# Designing a minibinder against a DSBA-like thioredoxin domain

The target is a DSBA-like thioredoxin domain-containing protein from Betaproteobacteria.

Target sequence: MKLIYVGDPMCSWCYGFGAPLDAALAEHPELPVALLLGGLRPYTAGPMPAARKAEIGGHWARVRERSGAAFAPFATHPVLSREDFIYDTEPACRAVVTARSIDQARVLPLFHAIQAAFYREGRDVTRSPVLVDIAAENGLDRAAFAAAIDSGAMRAATRRDFETASSWGIQGYPALLLERDGRLSSVTHGFVPCAALRIRLAQALTSGGA

Starting binder: EIPYMTEKEFERMMNLDPEEFERELREWLRERGHEGNPAAYRRYSYYYRVYKESGGEAEPFLEY

Every structure and every change in binding described here is a computer prediction, not a measurement.

## The C-terminal tail and helix 3

Binder E59 forms salt bridges with target R62 and R66, while binder Y64 lies against target R41, M48, I56 and Y87. Does the E59->G/Y64->E mutant retain less predicted affinity than the incumbent, the best design so far? Yes, less. It finds no reliable placement, and either edit could be responsible.

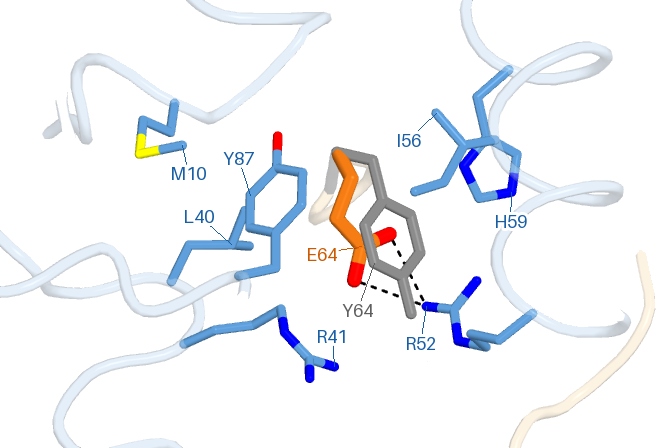
Y64->E near target R41, R52, I56 and Y87, with the old side chain gray, the new one orange and target residues blue. Only one of the repeated predictions is pictured each time, with dashes for its possible hydrogen bonds; the text goes by what most predictions agree on, which may be fewer bonds.

Binder Y46, on helix 3, rests on target I170, Q171 and H189 and hydrogen-bonds to that histidine. Is Y46->L a good idea or a bad one? Bad: predicted binding drops sharply, and the docking becomes uncertain. Leucine probably cannot replace the broad ring and its hydroxyl.

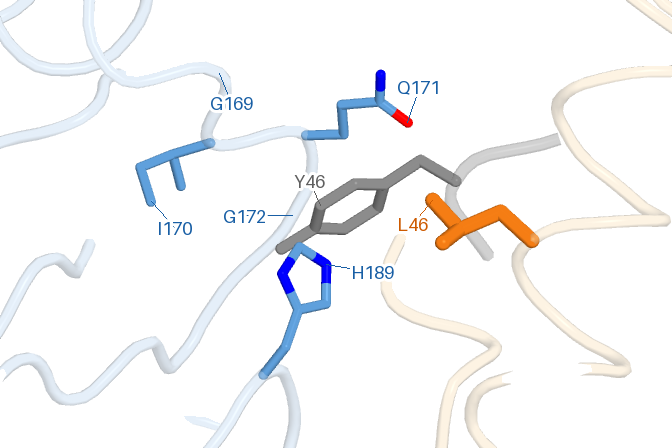
Y46->L beside target I170, Q171 and H189.

## Position 60 and the neighboring helix

Neither binder R32, on helix 2, nor P60, in the tail, keeps a steady hold on the target. Would you call R32->N/P60->I a gain or a loss? Seemingly a large gain in predicted binding, and this mutant becomes the incumbent. N32 stays clear, but I60 settles against target G172, Y173 and G190. Glycines leave room for a side chain to approach, which may help, though the edits are not tested apart.

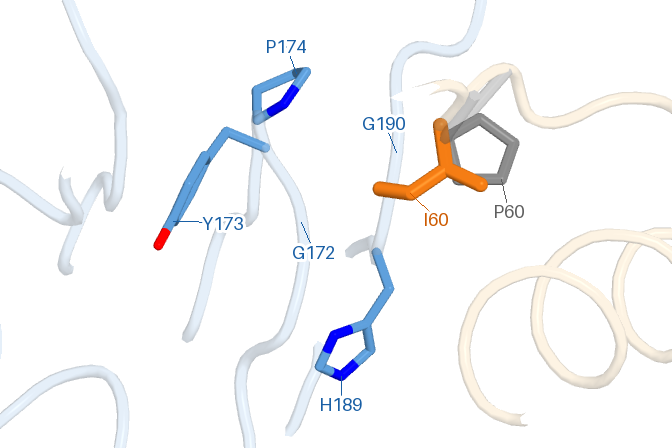
P60->I near target G172, Y173 and G190.

Binder Y46 now touches target G172 as well. What is the likely effect of Y46->P? Likely a large loss in binding. The binder shifts, and P46 reaches only target H189. Proline gives up the ring and may also distort the helix.

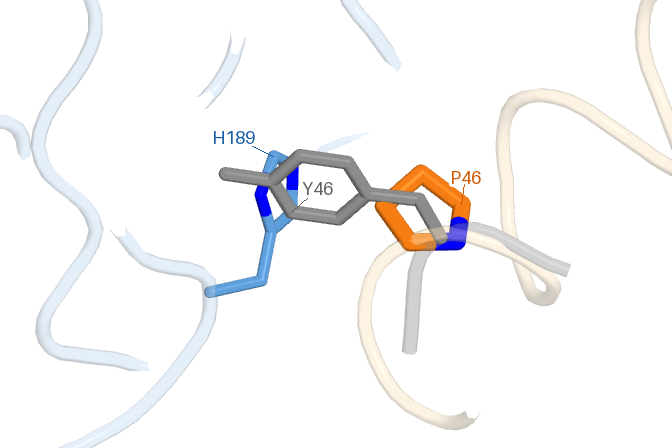
Y46->P beside target H189, with the old binder laid onto the new pose.

Binder I60 covers target G172, Y173 and G190. Is predicted binding gained or reduced with I60->N? Gained, so N60 joins N32 in the incumbent. Asparagine touches only target G190, while binder I2 and Y4 pick up target R41. The local contacts do not explain the improvement.

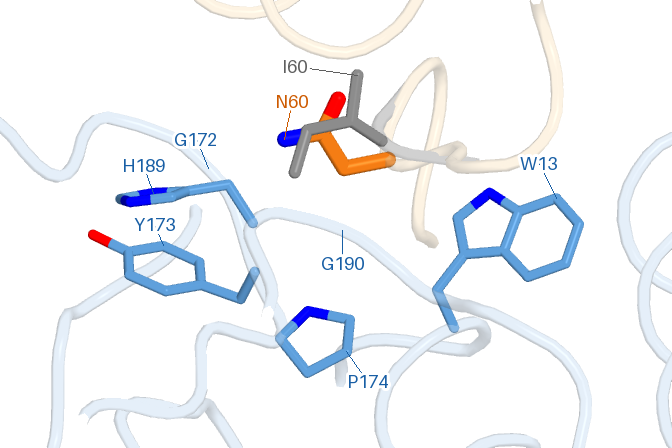
I60->N near target G172, Y173 and G190.

## Around the target's arginines

Binder Y44 grazes target R41, and binder E57 forms a salt bridge with target R200. Does Y44->H/E57->R retain less predicted affinity? Yes, far less, with no dependable binding position. Facing one arginine with another is a plausible cause, although H44 may contribute.

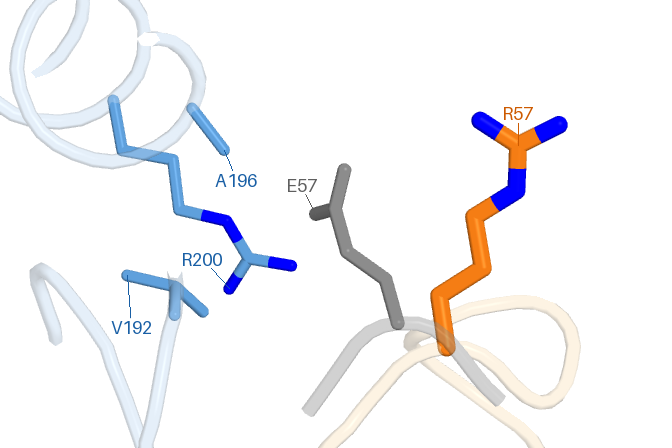
E57->R near target V192, A196 and R200.

Binder R43 hydrogen-bonds to the backbone of target L40 and Q171, one helical turn from where binder Y46 meets target H189. Is R43->Q/Y46->H a good idea? No, predicted binding falls steeply, and the complex is poorly defined. Both replacements are polar but shorter, so either may fail to reach its partners.

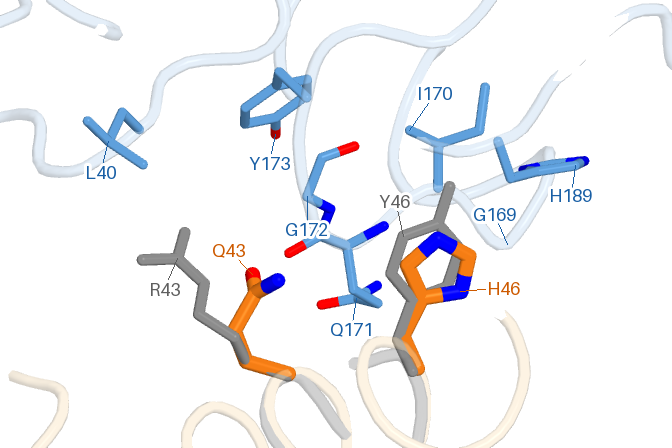
R43->Q/Y46->H near target L40, Q171 and H189, with the mutant laid onto the earlier design's pose.

Binder T6 only brushes target R52 and E55, while binder Y64 nestles among target R41, M48, I56 and Y87. Is T6->E/Y64->E a gain or a loss, in your view? Seemingly a large loss in predicted binding. E64 gains salt bridges to target R41 and R52, but binder I2 and Y4 let go of R41. A charge may suit this partly hydrophobic pocket poorly, or E6 may be repelled by target E55.

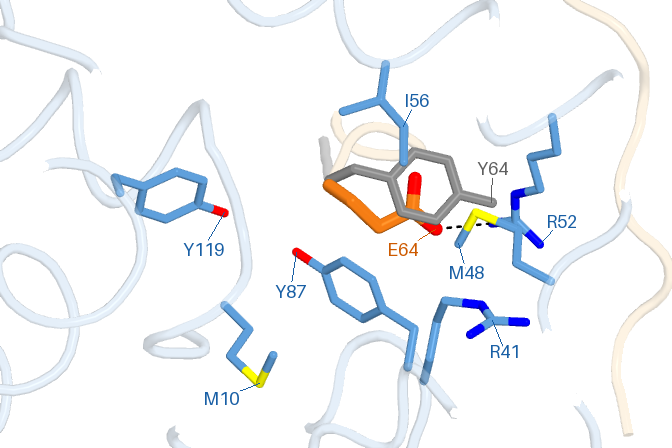
Y64->E among target R41, M48, R52, I56 and Y87.

Binder E63 lies against target C11 and L40, with its backbone hydrogen-bonded to target S12. What should we expect from E63->V? Likely a loss in binding. Valine keeps only target L40. Its branching close to the main chain may disfavor the shape that pairs with S12.

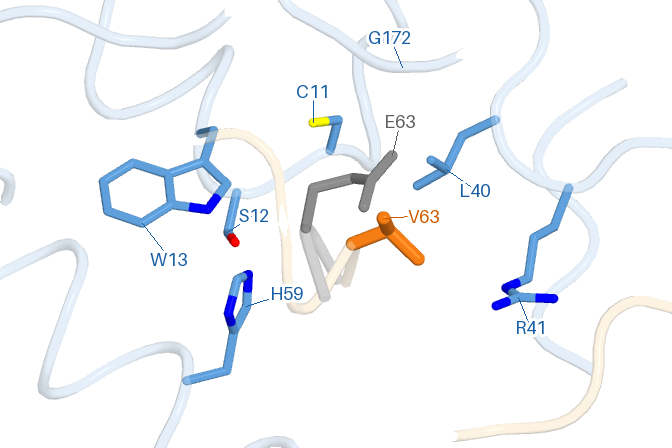
E63->V near target C11, S12 and L40.

Binder R43 bonds to the target backbone despite sitting near the like charge of target R41. Is predicted binding gained or reduced with R43->L? Greatly reduced, and no convincing placement remains. Leucine cannot donate side-chain hydrogen bonds, which apparently matter more than relieving the repulsion.

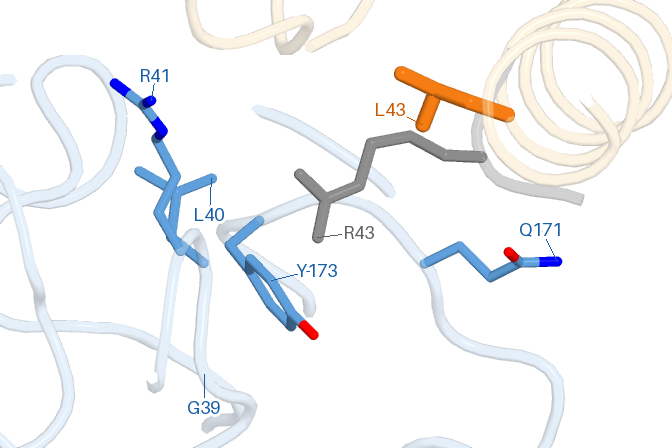
R43->L near target L40, R41 and Q171.

## The loops at both ends

Binder L62 leans on target H59. Does L62->F retain less predicted affinity than the incumbent? Yes, it retains less. Phenylalanine still meets target H59, but binder E63 loses target C11 and its backbone pairing with target S12. The larger ring may nudge the tail out of place.

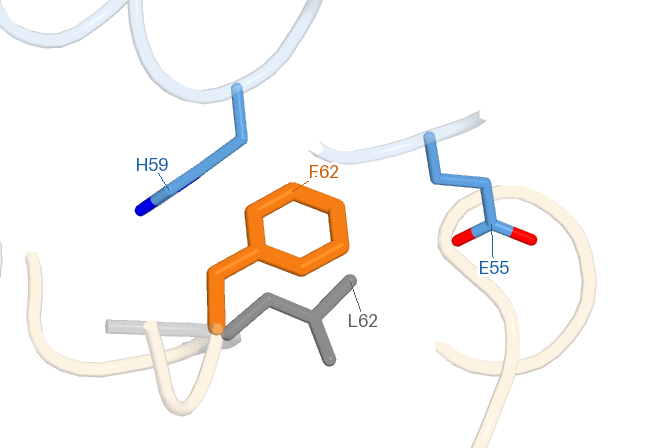
L62->F beside target E55 and H59.

Binder Y4 spreads across target R41, M48, P49 and R52. How about Y4->L, good idea or bad? Bad, as predicted binding drops heavily. Leucine reaches only target R52, and binder I2 releases target R41. A broad ring seems better able to span these long side chains.

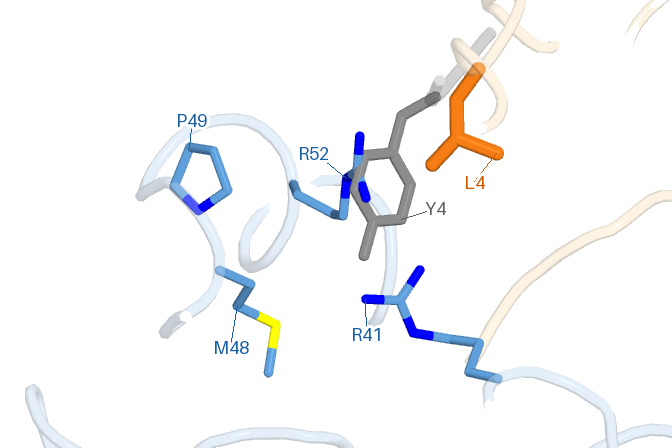
Y4->L near target R41, M48, P49 and R52.

## The tail's acidic stretch

Binder V50 touches target H189, while binder E57 contacts target R66, A196 and R200. Would you judge V50->L/E57->Q a gain or a loss? Seemingly a large loss in predicted binding. L50 still meets target H189, but Q57 has no lasting partner, and binder Y46 slips off H189. Both the missing charge and crowding by leucine are plausible causes.

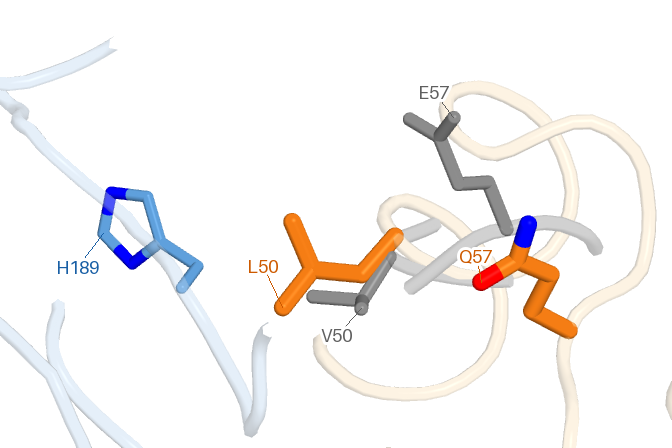
V50->L/E57->Q with target H189, the old binder laid onto the new pose.

Binder A39 hardly reaches target Q171. Binder E59 pairs with target R62 and R66, rests on target W13 and bonds backbone to backbone with target F191. What is the likely effect of A39->H/E59->K? Likely a loss in binding. H39 stays marginal, while K59 disengages and binder E57 loses target R200. The arginines probably repel lysine, though that edit is not tested alone.

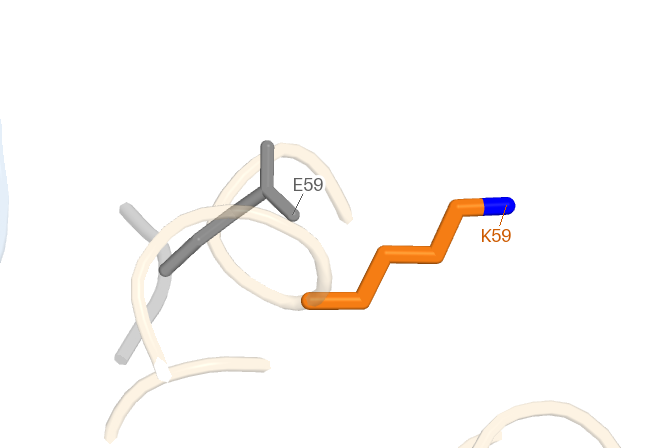
E59->K with the old binder laid onto the new pose and no target residue close enough to draw.

Binder E57 bridges to target R200, and binder N60 sits on target G190. Is predicted binding gained or reduced with E57->Y/N60->Q? Reduced, by a wide margin. Y57 lies on target R66 and F191, and Q60 adds target W13 and a hydrogen bond to F191's backbone. However, the R200 bridge is gone and binder E59 loses its hold on W13 and F191, so the newcomers may be displacing better interactions.

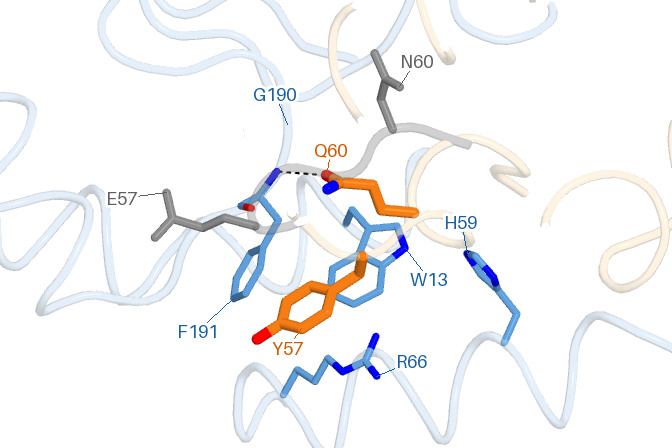
E57->Y/N60->Q near target W13, R66, G190 and F191, with the old binder laid onto the new pose.

Binder E59 offers its charge to target R62 and R66. Does E59->S retain less predicted affinity? Yes, less. Serine keeps just a hydrogen bond to target R66, and binder E57 again loses target R200. This lone edit suggests that glutamate's charge and reach steady the surrounding loop.

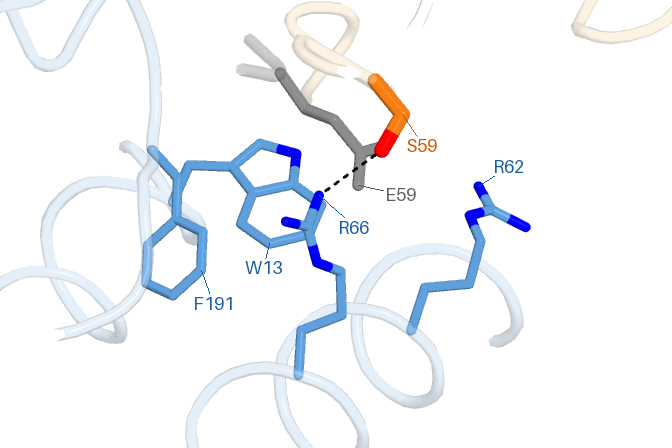
E59->S near target W13, R62, R66 and F191.

## Near target G172

Binder Y46 covers target I170 through G172 and hydrogen-bonds to target H189. Is Y46->F a good idea or a bad one? Bad; predicted binding drops. Phenylalanine preserves the packing but lacks the hydrogen bond. The setback is smaller than with leucine or proline, suggesting that ring and hydroxyl each contribute.

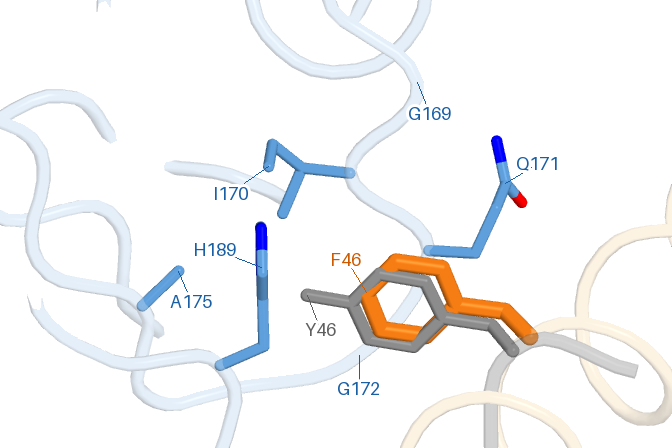
Y46->F beside target I170, Q171, G172 and H189.

Binder N60 touches target G190, and binder L62 touches target H59. Is N60->I/L62->P a gain or a loss? Seemingly a gain in predicted binding, giving a new incumbent. I60 reaches target G172 and G190, while P62 keeps target H59 and adds a backbone hydrogen bond to target W13. Only P62 separates this mutant from the earlier I60 design that N60 outperformed, so proline appears to help, perhaps by holding the tail in its bound shape.

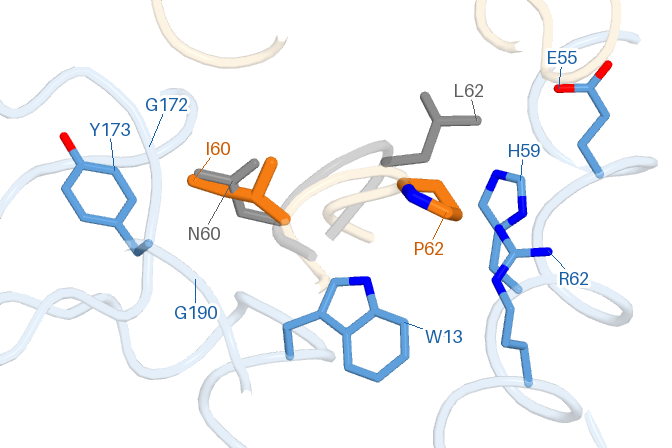
N60->I/L62->P near target W13, H59, G172 and G190.

## What the target asks of a binder

That incumbent is the best design overall. It carries R32->N/P60->I/L62->P, and its confidently modelled interface is predicted to bind far better than the starting one.

Final binder: EIPYMTEKEFERMMNLDPEEFERELREWLRENGHEGNPAAYRRYSYYYRVYKESGGEAEIFPEY

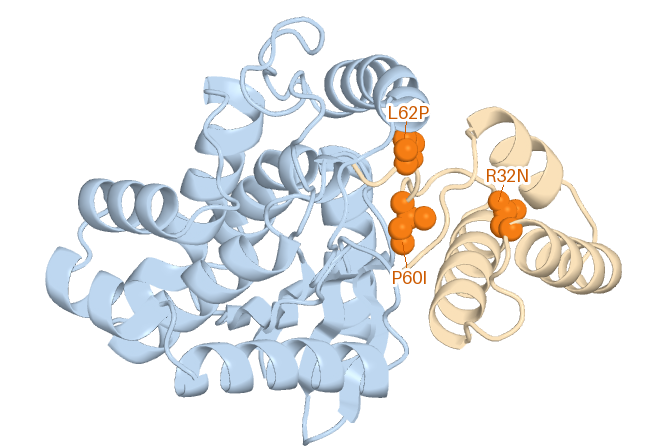
The final complex, with the target pale blue, the binder pale orange and side chains that differ from the start as orange spheres.

On binder helix 3, the predictions favor tyrosine at 46, with its ring on target I170 through G172 and its hydroxyl at target H189, and arginine at 43 to reach the backbone of target L40 and Q171. Near the binder's N-terminus, they favor tyrosine at 4 against target R52.

In the binder's tail, they favor glutamate at 59 facing target R66 and at 63 beside target S12 and R41. Position 60 accepts isoleucine or asparagine against target G190, and the best combination pairs isoleucine there with proline at 62. Glutamate at 57, facing target R200, and tyrosine at 64, against target M48, I56 and Y87, also look worth keeping, though they are only ever changed alongside other residues.

The predictions discourage replacing the interface tyrosines, neutralizing or reversing the tail's acids, removing the hydrogen-bond donors at binder 43 and adding bulk at binder 62. New contacts offer little when they come at the cost of these anchors.